Side-chain replacements in an antibody Fv against a LuxR-family regulatory protein

The site on the LuxR-family regulatory protein of Thermoflexibacter ruber posed a mixed chemical problem. Leucines and phenylalanines lay among glutamates, glutamines and lysines, across helices and loops, so a binder had to cover nonpolar surface while leaving polar groups with water or another partner. All structures and binding outcomes here were predicted from modeled complexes, and none was measured.

Target sequence: MLNPANPLTKTEQRIFEVIGSGIISNKAIGNRLSISQHTVKNHKENIKQKLKLTTCQELLELAVQSKQFSPEEKTEE

Starting Fv: VH: EVKLLESGPGLVAPSESLSITCTISGFSLKDVAVSWIRQPPGKGLEWLGVISAKGRTAFNSLFKSRLSITRDNSKSQVFLEMDSLQTDDTAMYYCAKAFLFILFDYWGQGTSVTVSS VL: EIVMTQSPKFMSTSIGDRVNITCKATQNVSFFLTWYQQKPGQSPQALIFLASNRYTGVPARFTGSGSGTDFTLTINNVKSEDLADYFCLQTKTPPSTFGSGTKLEIK

The two are predicted to dock like this:
Amino acid sequence: MLNPANPLTKTEQRIFEVIGSGIISNKAIGNRLSISQHTVKNHKENIKQKLKLTTCQELLELAVQSKQFSPEEKTEE
Amino acid sequence: EVKLLESGPGLVAPSESLSITCTISGFSLKDVAVSWIRQPPGKGLEWLGVISAKGRTAFNSLFKSRLSITRDNSKSQVFLEMDSLQTDDTAMYYCAKAFLFILFDYWGQGTSVTVSS
Amino acid sequence: EIVMTQSPKFMSTSIGDRVNITCKATQNVSFFLTWYQQKPGQSPQALIFLASNRYTGVPARFTGSGSGTDFTLTINNVKSEDLADYFCLQTKTPPSTFGSGTKLEIK
Repeated sequence: MLNPANPLTKTEQRIFEVIGSGIISNKAIGNRLSISQHTVKNHKENIKQKLKLTTCQELLELAVQSKQFSPEEKTEE
Repeated sequence: EVKLLESGPGLVAPSESLSITCTISGFSLKDVAVSWIRQPPGKGLEWLGVISAKGRTAFNSLFKSRLSITRDNSKSQVFLEMDSLQTDDTAMYYCAKAFLFILFDYWGQGTSVTVSS
Repeated sequence: EIVMTQSPKFMSTSIGDRVNITCKATQNVSFFLTWYQQKPGQSPQALIFLASNRYTGVPARFTGSGSGTDFTLTINNVKSEDLADYFCLQTKTPPSTFGSGTKLEIK
């Protein structure tokens, strides 16, 4: 079911991180990453399938939460 | 095929430090976060901390500065260090693969640590 | 810190029964709730993640429901292999905190 390694491709990870900033629309994501909103739509569907999510709201909440918890972000301390 | 295996000292004297090694096989450690969890005898589970794929750490504030978690990707190992152990640190210690910090999908078998004089 | 309180603490049931185990959070954790099963002498194993998604290989008789502060793990048609301790885990707010646990015994 879940891949033991990161199941997301590099592009999927970039999109997931943009969503983690609170940006969910395909157009806004595409503008940020310089890709078409059609391409964003396809990647978001792949992300939802890989993470077993059914709604964009679930994807948004997971992406925002993952950014909040992620130790990969640089810390002030 | 995915396996995590903890190796620790078994017995530790009070006030001394603990060092546990988690050895991972069946996947590349470089892309994976690892969490540490413990279970005192007959009790529930306590989250200790996590180390990300890039080596950043976060710790449960209850354990404050007593913890250190490090990784060596070339050896497929993650290390837990805990200082100033007391008898209530007696527990089974587990390492687990953490997915997006929401799911511990693979756990080691655990290593028992007893703190006793 | 978010405290996760499980009910019941202990439950004795018969094969074929339906069992509900609840987990209550002191603060809103949205759907960031995972259920684990720990059989005697074993490490915990994931059952349900994101409140309601079954982990790989988990039988359909295990279902998760709820959001916010109140969550339920339901075991339909209990089997002898379901003898275990059950724990929830919230991952909304650090530190991640496990529930107090429920011991399920089979008559």

The prefixes H: and L: mark the binder's heavy and light chains, and unprefixed residues belong to the target. Numbering is sequential along each chain.

Design 1 changed H:Ser52 to Trp in CDR-H2 and L:Thr91 to Gly in CDR-L3, and computed binding went down from the start. The serine had rested against Pro71 and Glu72, while the threonine's backbone had hydrogen-bonded to Gln65. The variant could not be placed reliably on the target, leaving no new contacts to explain the loss. Both replacements were dropped.

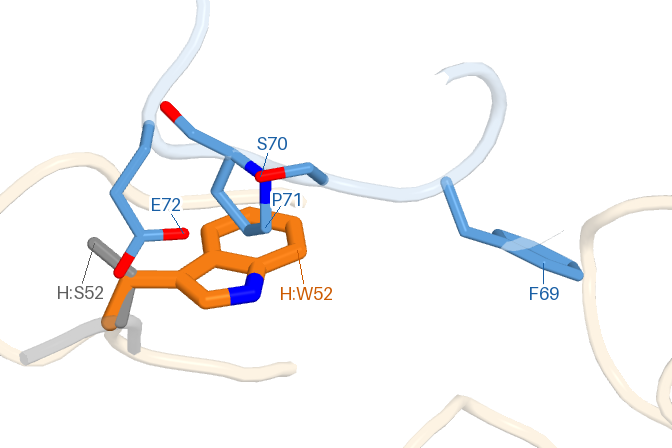
H:Ser52 to Trp, overlaid on the starting pose, with the old side chain gray, the new one orange, and target Phe69, Ser70, Pro71 and Glu72 blue. Here and below, any dashes link polar atoms that lie close in one sampled model; the text follows the consensus of the predictions, so the two can differ.

Design 2 changed L:Lys92 to Tyr and L:Thr93 to Ser in CDR-L3. Predicted binding was improved over the start. The lysine's backbone hydrogen bond to Gln65 gave way to glancing tyrosine contacts with Gln65, Gln68 and Phe69. The threonine had brushed Gln65 and Phe69, and the serine brushed only Phe69. Elsewhere H:Ile102 gained packing against Phe69, and L:Ser30 lost its hydrogen bond to Glu61. Better cover of the Phe69 ring may have helped, though neither replacement could be credited alone. This became the best design so far.

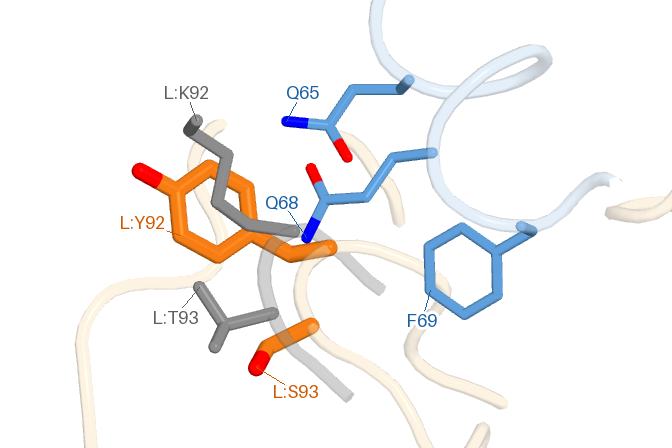
L:Lys92 to Tyr and L:Thr93 to Ser, with Gln65, Gln68 and Phe69.

In design 3, H:Phe101 to Val in CDR-H3 was predicted to diminish binding. The ring had spanned Phe69, Ser70 and Pro71, whereas valine fell short of Pro71. H:Val50 also lost Pro71 and H:Ser52 lost its hold on Glu72, although H:Phe99 picked up Asn6. Valine was probably too small to support this stretch of the target, and phenylalanine stayed.

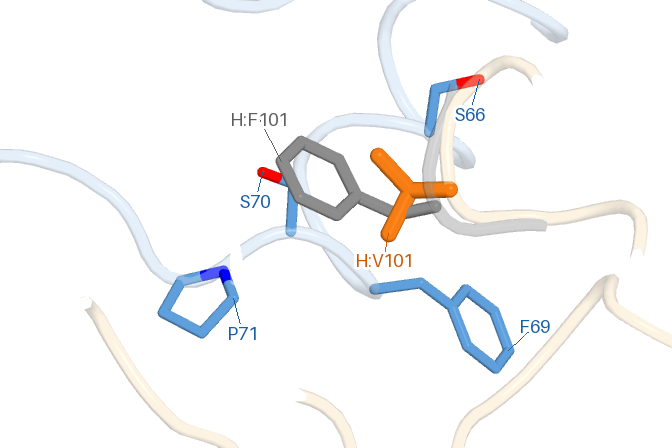
H:Phe101 to Val, with Ser66, Phe69, Ser70 and Pro71.

Design 4, L:Thr91 to Gln, left predicted binding essentially unchanged. Threonine by now lay against Phe69, and glutamine did the same, suggesting room for a longer polar side chain but no benefit from it. Threonine was retained.

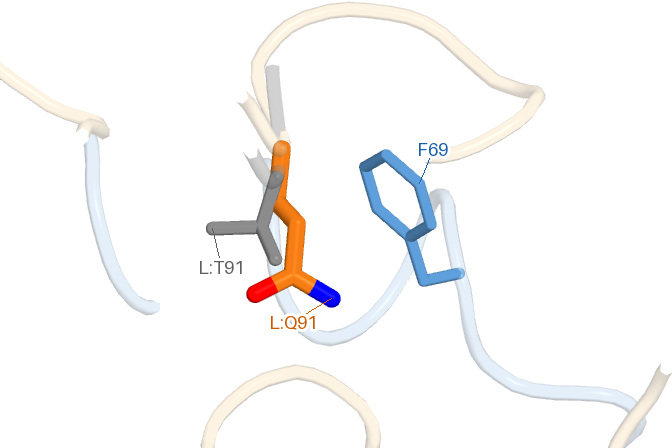
L:Thr91 to Gln beside Phe69.

Design 5 combined H:Ala58 to Leu in CDR-H2 with L:Phe32 to Ile in CDR-L1, and computed binding went up sharply. Alanine had only grazed Pro71, while leucine settled against Phe69, joined by framework H:Trp47. Isoleucine kept the old ring's contact with Gln65 but traded Glu61 for Leu62, a more natural partner for a hydrocarbon. H:Ile102 gained Ser66 and L:Ser30 recovered its hydrogen bond to Glu61, while H:Val50 and H:Ser52 let go of Pro71 and the latter lost its bond to Glu72. Closer nonpolar packing on the helical surface plausibly outweighed those losses, though the two replacements were not separated. Both were carried forward.

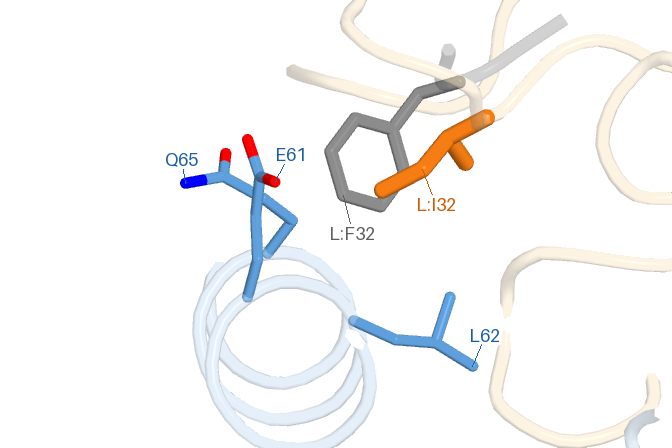
L:Phe32 to Ile, with Glu61, Leu62 and Gln65.

Design 6 changed H:Ile102 to Pro in CDR-H3, which was computed to be strongly unfavorable against the best design so far. Isoleucine had touched Leu62 and Ser66, and proline exchanged Leu62 for Phe69. The backbone hydrogen bond to Ser66 moved from H:Leu100 to H:Phe101, L:Phe49 lost Lys52, and H:Lys30 approached the similarly charged Lys10. Proline restricts the backbone and has no amide hydrogen, so it may have reshaped the loop as well as removing packing. It was rejected.

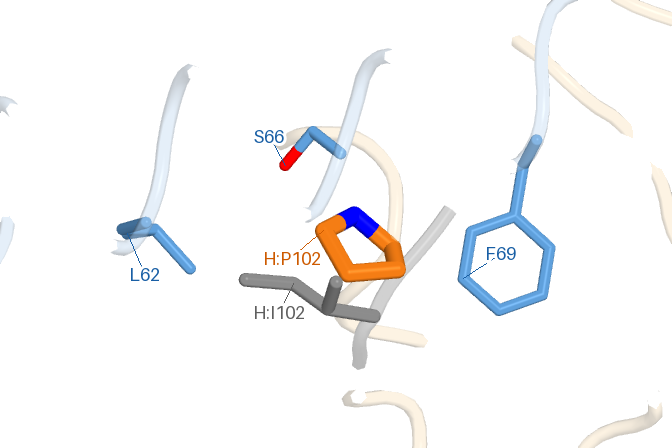
H:Ile102 to Pro, with Leu62, Ser66 and Phe69.

Design 7 made the replacement H:Ser52 to Trp alone, and predicted binding was greatly reduced. Serine had no persistent contact at this stage. Tryptophan lay against Phe69 and Ser70, hydrogen-bonding to Ser70 and the Phe69 backbone. However, H:Trp47 and H:Leu58 both lost Phe69, and H:Ile102 lost Ser66. The bulky indole seemed to make its contacts by displacing more useful ones, and serine stayed.

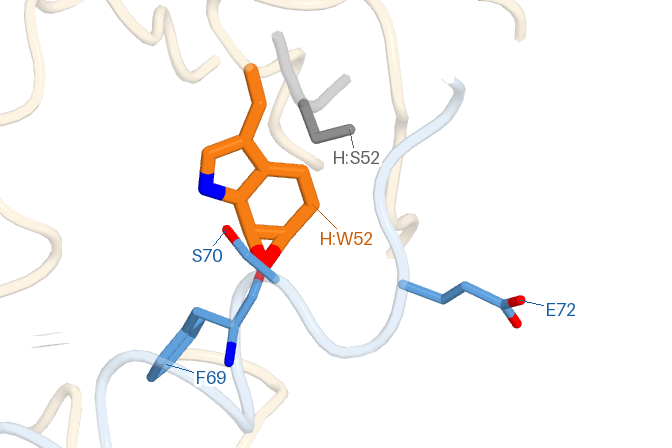
H:Ser52 to Trp, with Phe69, Ser70 and Glu72.

Design 8 paired H:Leu103 to Glu in CDR-H3 with L:Pro94 to Val in CDR-L3. The predicted effect was strongly negative. Neither residue at H:103 made lasting target contact, and valine met Gln68 and Phe69 just as proline had. H:Lys30 again neared Lys10, but the contacts explained little. A new charge in a nonpolar loop or the loss of proline's rigidity could have been responsible. Neither replacement was kept.

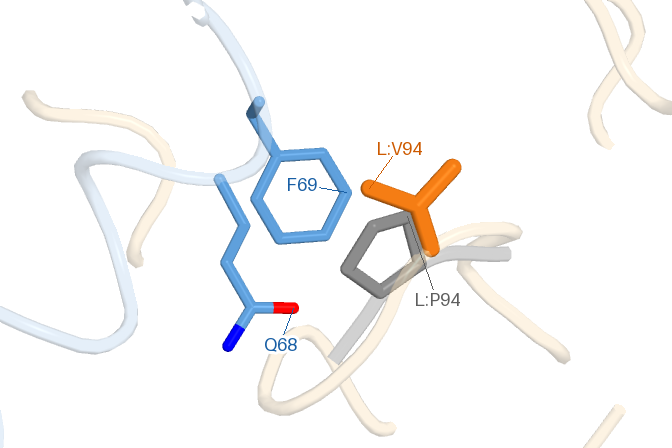
L:Pro94 to Val, with Gln68 and Phe69.

In design 9, H:Ile102 to Pro came with H:Tyr106 to Leu, also in CDR-H3, and computed binding went down steeply. Proline again left Leu62 for Phe69, and the H:Leu100 backbone bond to Ser66 disappeared. Leucine lost the tyrosine's faint contact with Asn3, while H:Arg56 gained a hydrogen bond to the Glu72 backbone. Proline alone had already caused a large predicted loss, so the leucine's share was unclear. The pair was discarded.

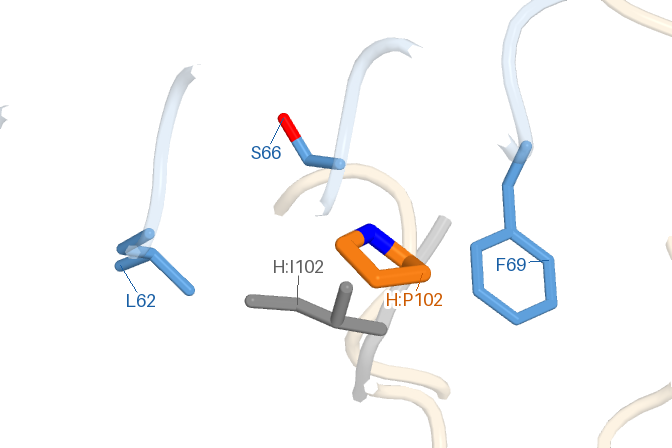
H:Ile102 to Pro near Leu62, Ser66 and Phe69.

Design 10 changed H:Ile102 to Val and, in CDR-L1, L:Ser30 to Asn, which together were predicted to diminish binding greatly. Asparagine preserved the hydrogen bond to Glu61, and H:Phe101 gained Pro71. Valine, like proline, touched Ser66 and Phe69 but missed Leu62. That shared loss suggested that isoleucine's reach mattered, although a cost from asparagine could not be excluded. The best design so far stood.

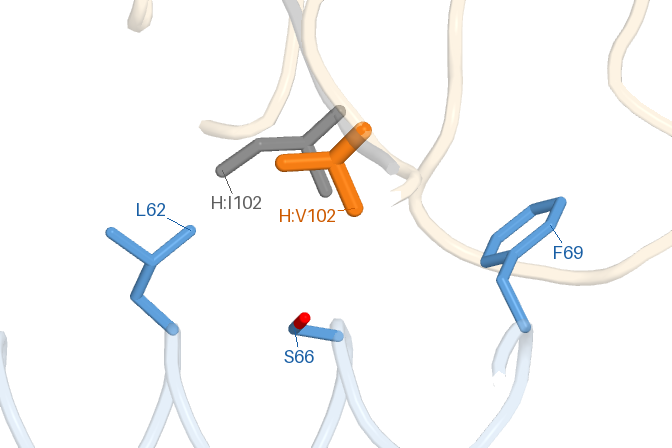
H:Ile102 to Val, with Leu62, Ser66 and Phe69.

For design 11, L:Thr91 to Gly alone, the predicted effect was strongly negative. Threonine only skimmed Phe69 in the best design so far, and the variant had no dependable binding geometry, so contacts offered no explanation. Glycine may have loosened CDR-L3, which would fit both the tolerance of glutamine and the uncertain placement of design 1. Threonine stayed.

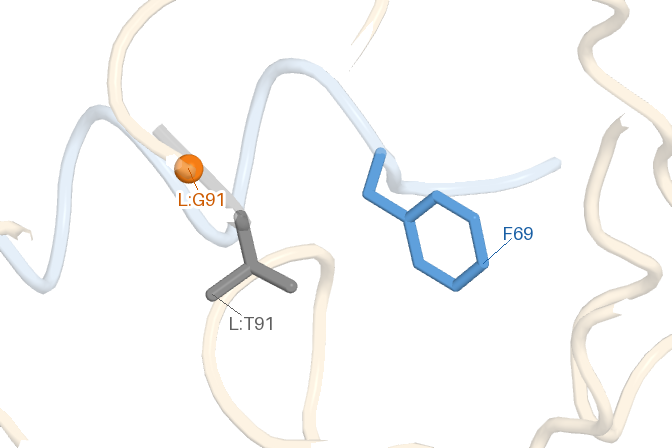
L:Thr91 to Gly beside Phe69.

Design 12, H:Arg56 to Ser in CDR-H2, was predicted to boost binding. Arginine had leaned on Glu72, whereas serine made only marginal contact with Ser70 and Glu73. H:Ile102 lost Serr66's side of its packing, and H:Lys30 came close to Lys10. These contacts did not account for the gain, though a short side chain might have spared the cost of ordering a long, flexible one. This became the best design so far.

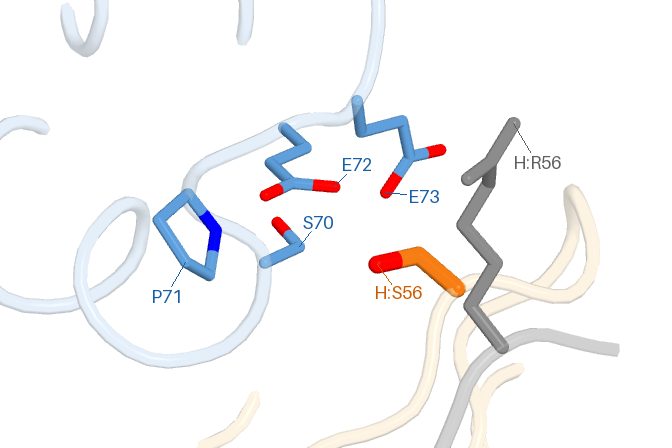
H:Arg56 to Ser, with Ser70, Pro71, Glu72 and Glu73.

Design 13 changed H:Ile102 to Tyr and, in CDR-L2, L:Asn53 to Tyr. Predicted binding was greatly reduced. The original residues had rested on Leu62 and Lys52, respectively, and no trustworthy arrangement emerged for the variant. Crowding by either ring was possible but could not be established. Both were dropped.

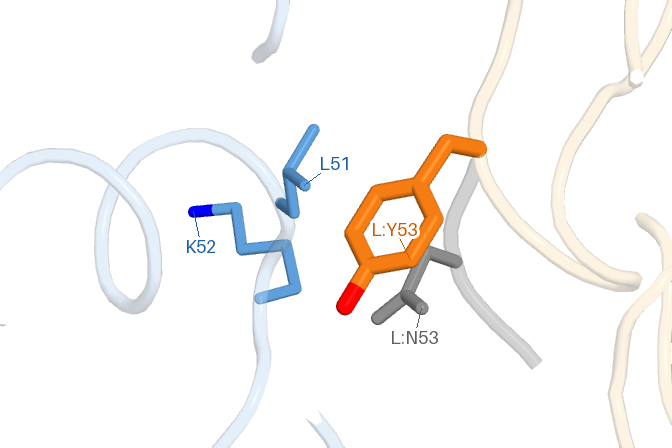
L:Asn53 to Tyr, with Leu51 and Lys52.

Design 14 joined L:Ile32 to Val with L:Thr56 to Gln in CDR-L2, a combination computed to be unfavorable. Valine retained Leu62 but no longer reached Gln65. Threonine's hydrogen bond to the Leu2 backbone gave way to light glutamine contacts with Leu2, Asn3 and Pro4. Either loss could have mattered, and a new salt bridge from H:Asp31 to Lys10 apparently did not compensate. Neither replacement was adopted.

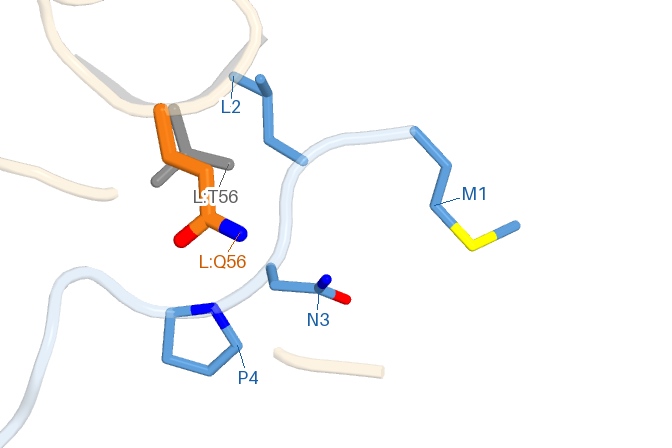
L:Thr56 to Gln, with Met1, Leu2, Asn3 and Pro4.

With H:Phe101 to Asn and the CDR-L2 replacement L:Leu50 to Ile in design 15, computed binding went down sharply. Asparagine kept Phe69 and hydrogen-bonded to the Ser66 backbone, but gave up Ser70. Isoleucine kept Leu62 and added Leu53. Despite other gains around Ser66, Phe69 and Ser70, H:Leu100 lost Leu8 and L:Ile32 lost Gln65. Read alongside design 3, this suggested a need for the large ring at H:101, without clearing the isoleucine. The pair was set aside.

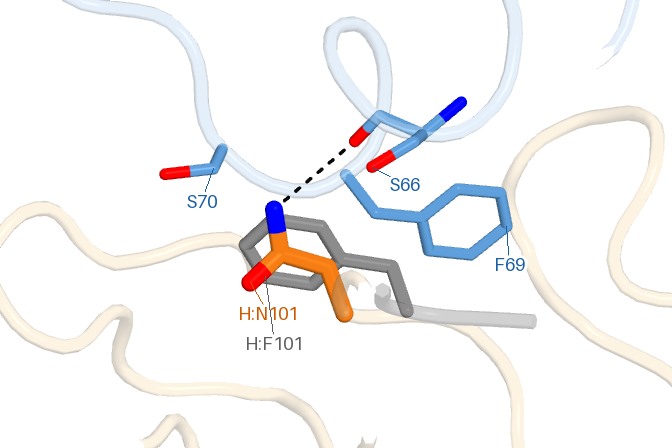
H:Phe101 to Asn, with Ser66, Phe69 and Ser70.

Design 16 changed L:Asn53 to Tyr and L:Arg54 to Tyr in CDR-L2, and was computed to be strongly unfavorable. L:Tyr53 maintained the packing against Lys52 and added a hydrogen bond to its backbone, while L:Tyr54 lost the arginine's slight contact with Met1. H:Ser52, H:Ser56 and H:Phe101 gained Pro71, but H:Leu100 again lost Leu8. The binder may have shifted away from that nonpolar contact. Neither tyrosine was kept.

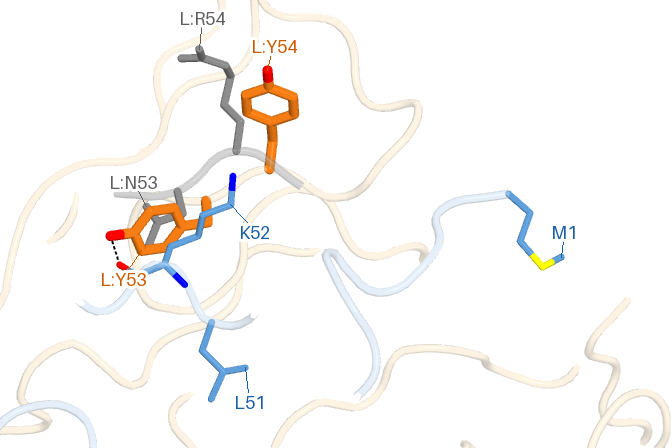
L:Asn53 to Tyr and L:Arg54 to Tyr, with Met1, Leu51 and Lys52.

The best design overall was design 12, carrying H:Arg56 to Ser, H:Ala58 to Leu, L:Phe32 to Ile, L:Lys92 to Tyr and L:Thr93 to Ser. Its predicted binding was greatly improved over the start, and its interface was modeled with confidence.

Final Fv: VH: EVKLLESGPGLVAPSESLSITCTISGFSLKDVAVSWIRQPPGKGLEWLGVISAKGSTLFNSLFKSRLSITRDNSKSQVFLEMDSLQTDDTAMYYCAKAFLFILFDYWGQGTSVTVSS VL: EIVMTQSPKFMSTSIGDRVNITCKATQNVSFILTWYQQKPGQSPQALIFLASNRYTGVPARFTGSGSGTDFTLTINNVKSEDLADYFCLQTYSPPSTFGSGTKLEIK

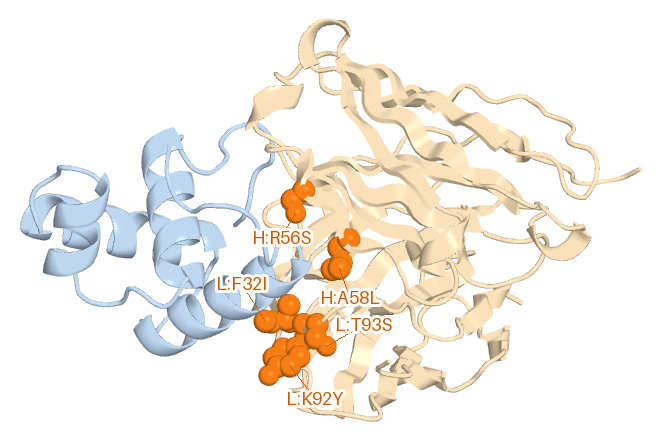
The whole final complex, with the target pale blue, the binder pale orange and side chains that differ from the start as orange spheres.

The predictions favored a nonpolar CDR-H3 at the center of the interface: H:Phe99 and H:Leu100 on the patch formed by Leu8, Phe16 and Leu51, a large ring at H:101 against Phe69 and Ser70, and isoleucine at H:102 reaching Leu62. Aliphatic side chains at H:58, on Phe69, and L:32, on Leu62 and Gln65, were favored as a pair, as were L:Tyr92 and L:Ser93. At the edges, the preferred design had small polar residues, with serines at H:52 and H:56 and hydrogen bonds from L:Ser30 to Glu61 and from L:Thr56 to the Leu2 backbone.

The predictions argued against tryptophan at H:52, glycine at L:91, valine at H:101 and proline at H:102. They also disfavored asparagine at H:101, valine or tyrosine at H:102 and tyrosine at L:53, though these were seen only in pairs. Added hydrogen bonds did not rescue predicted binding in designs that gave up established packing on Leu8, Leu62 or Phe69.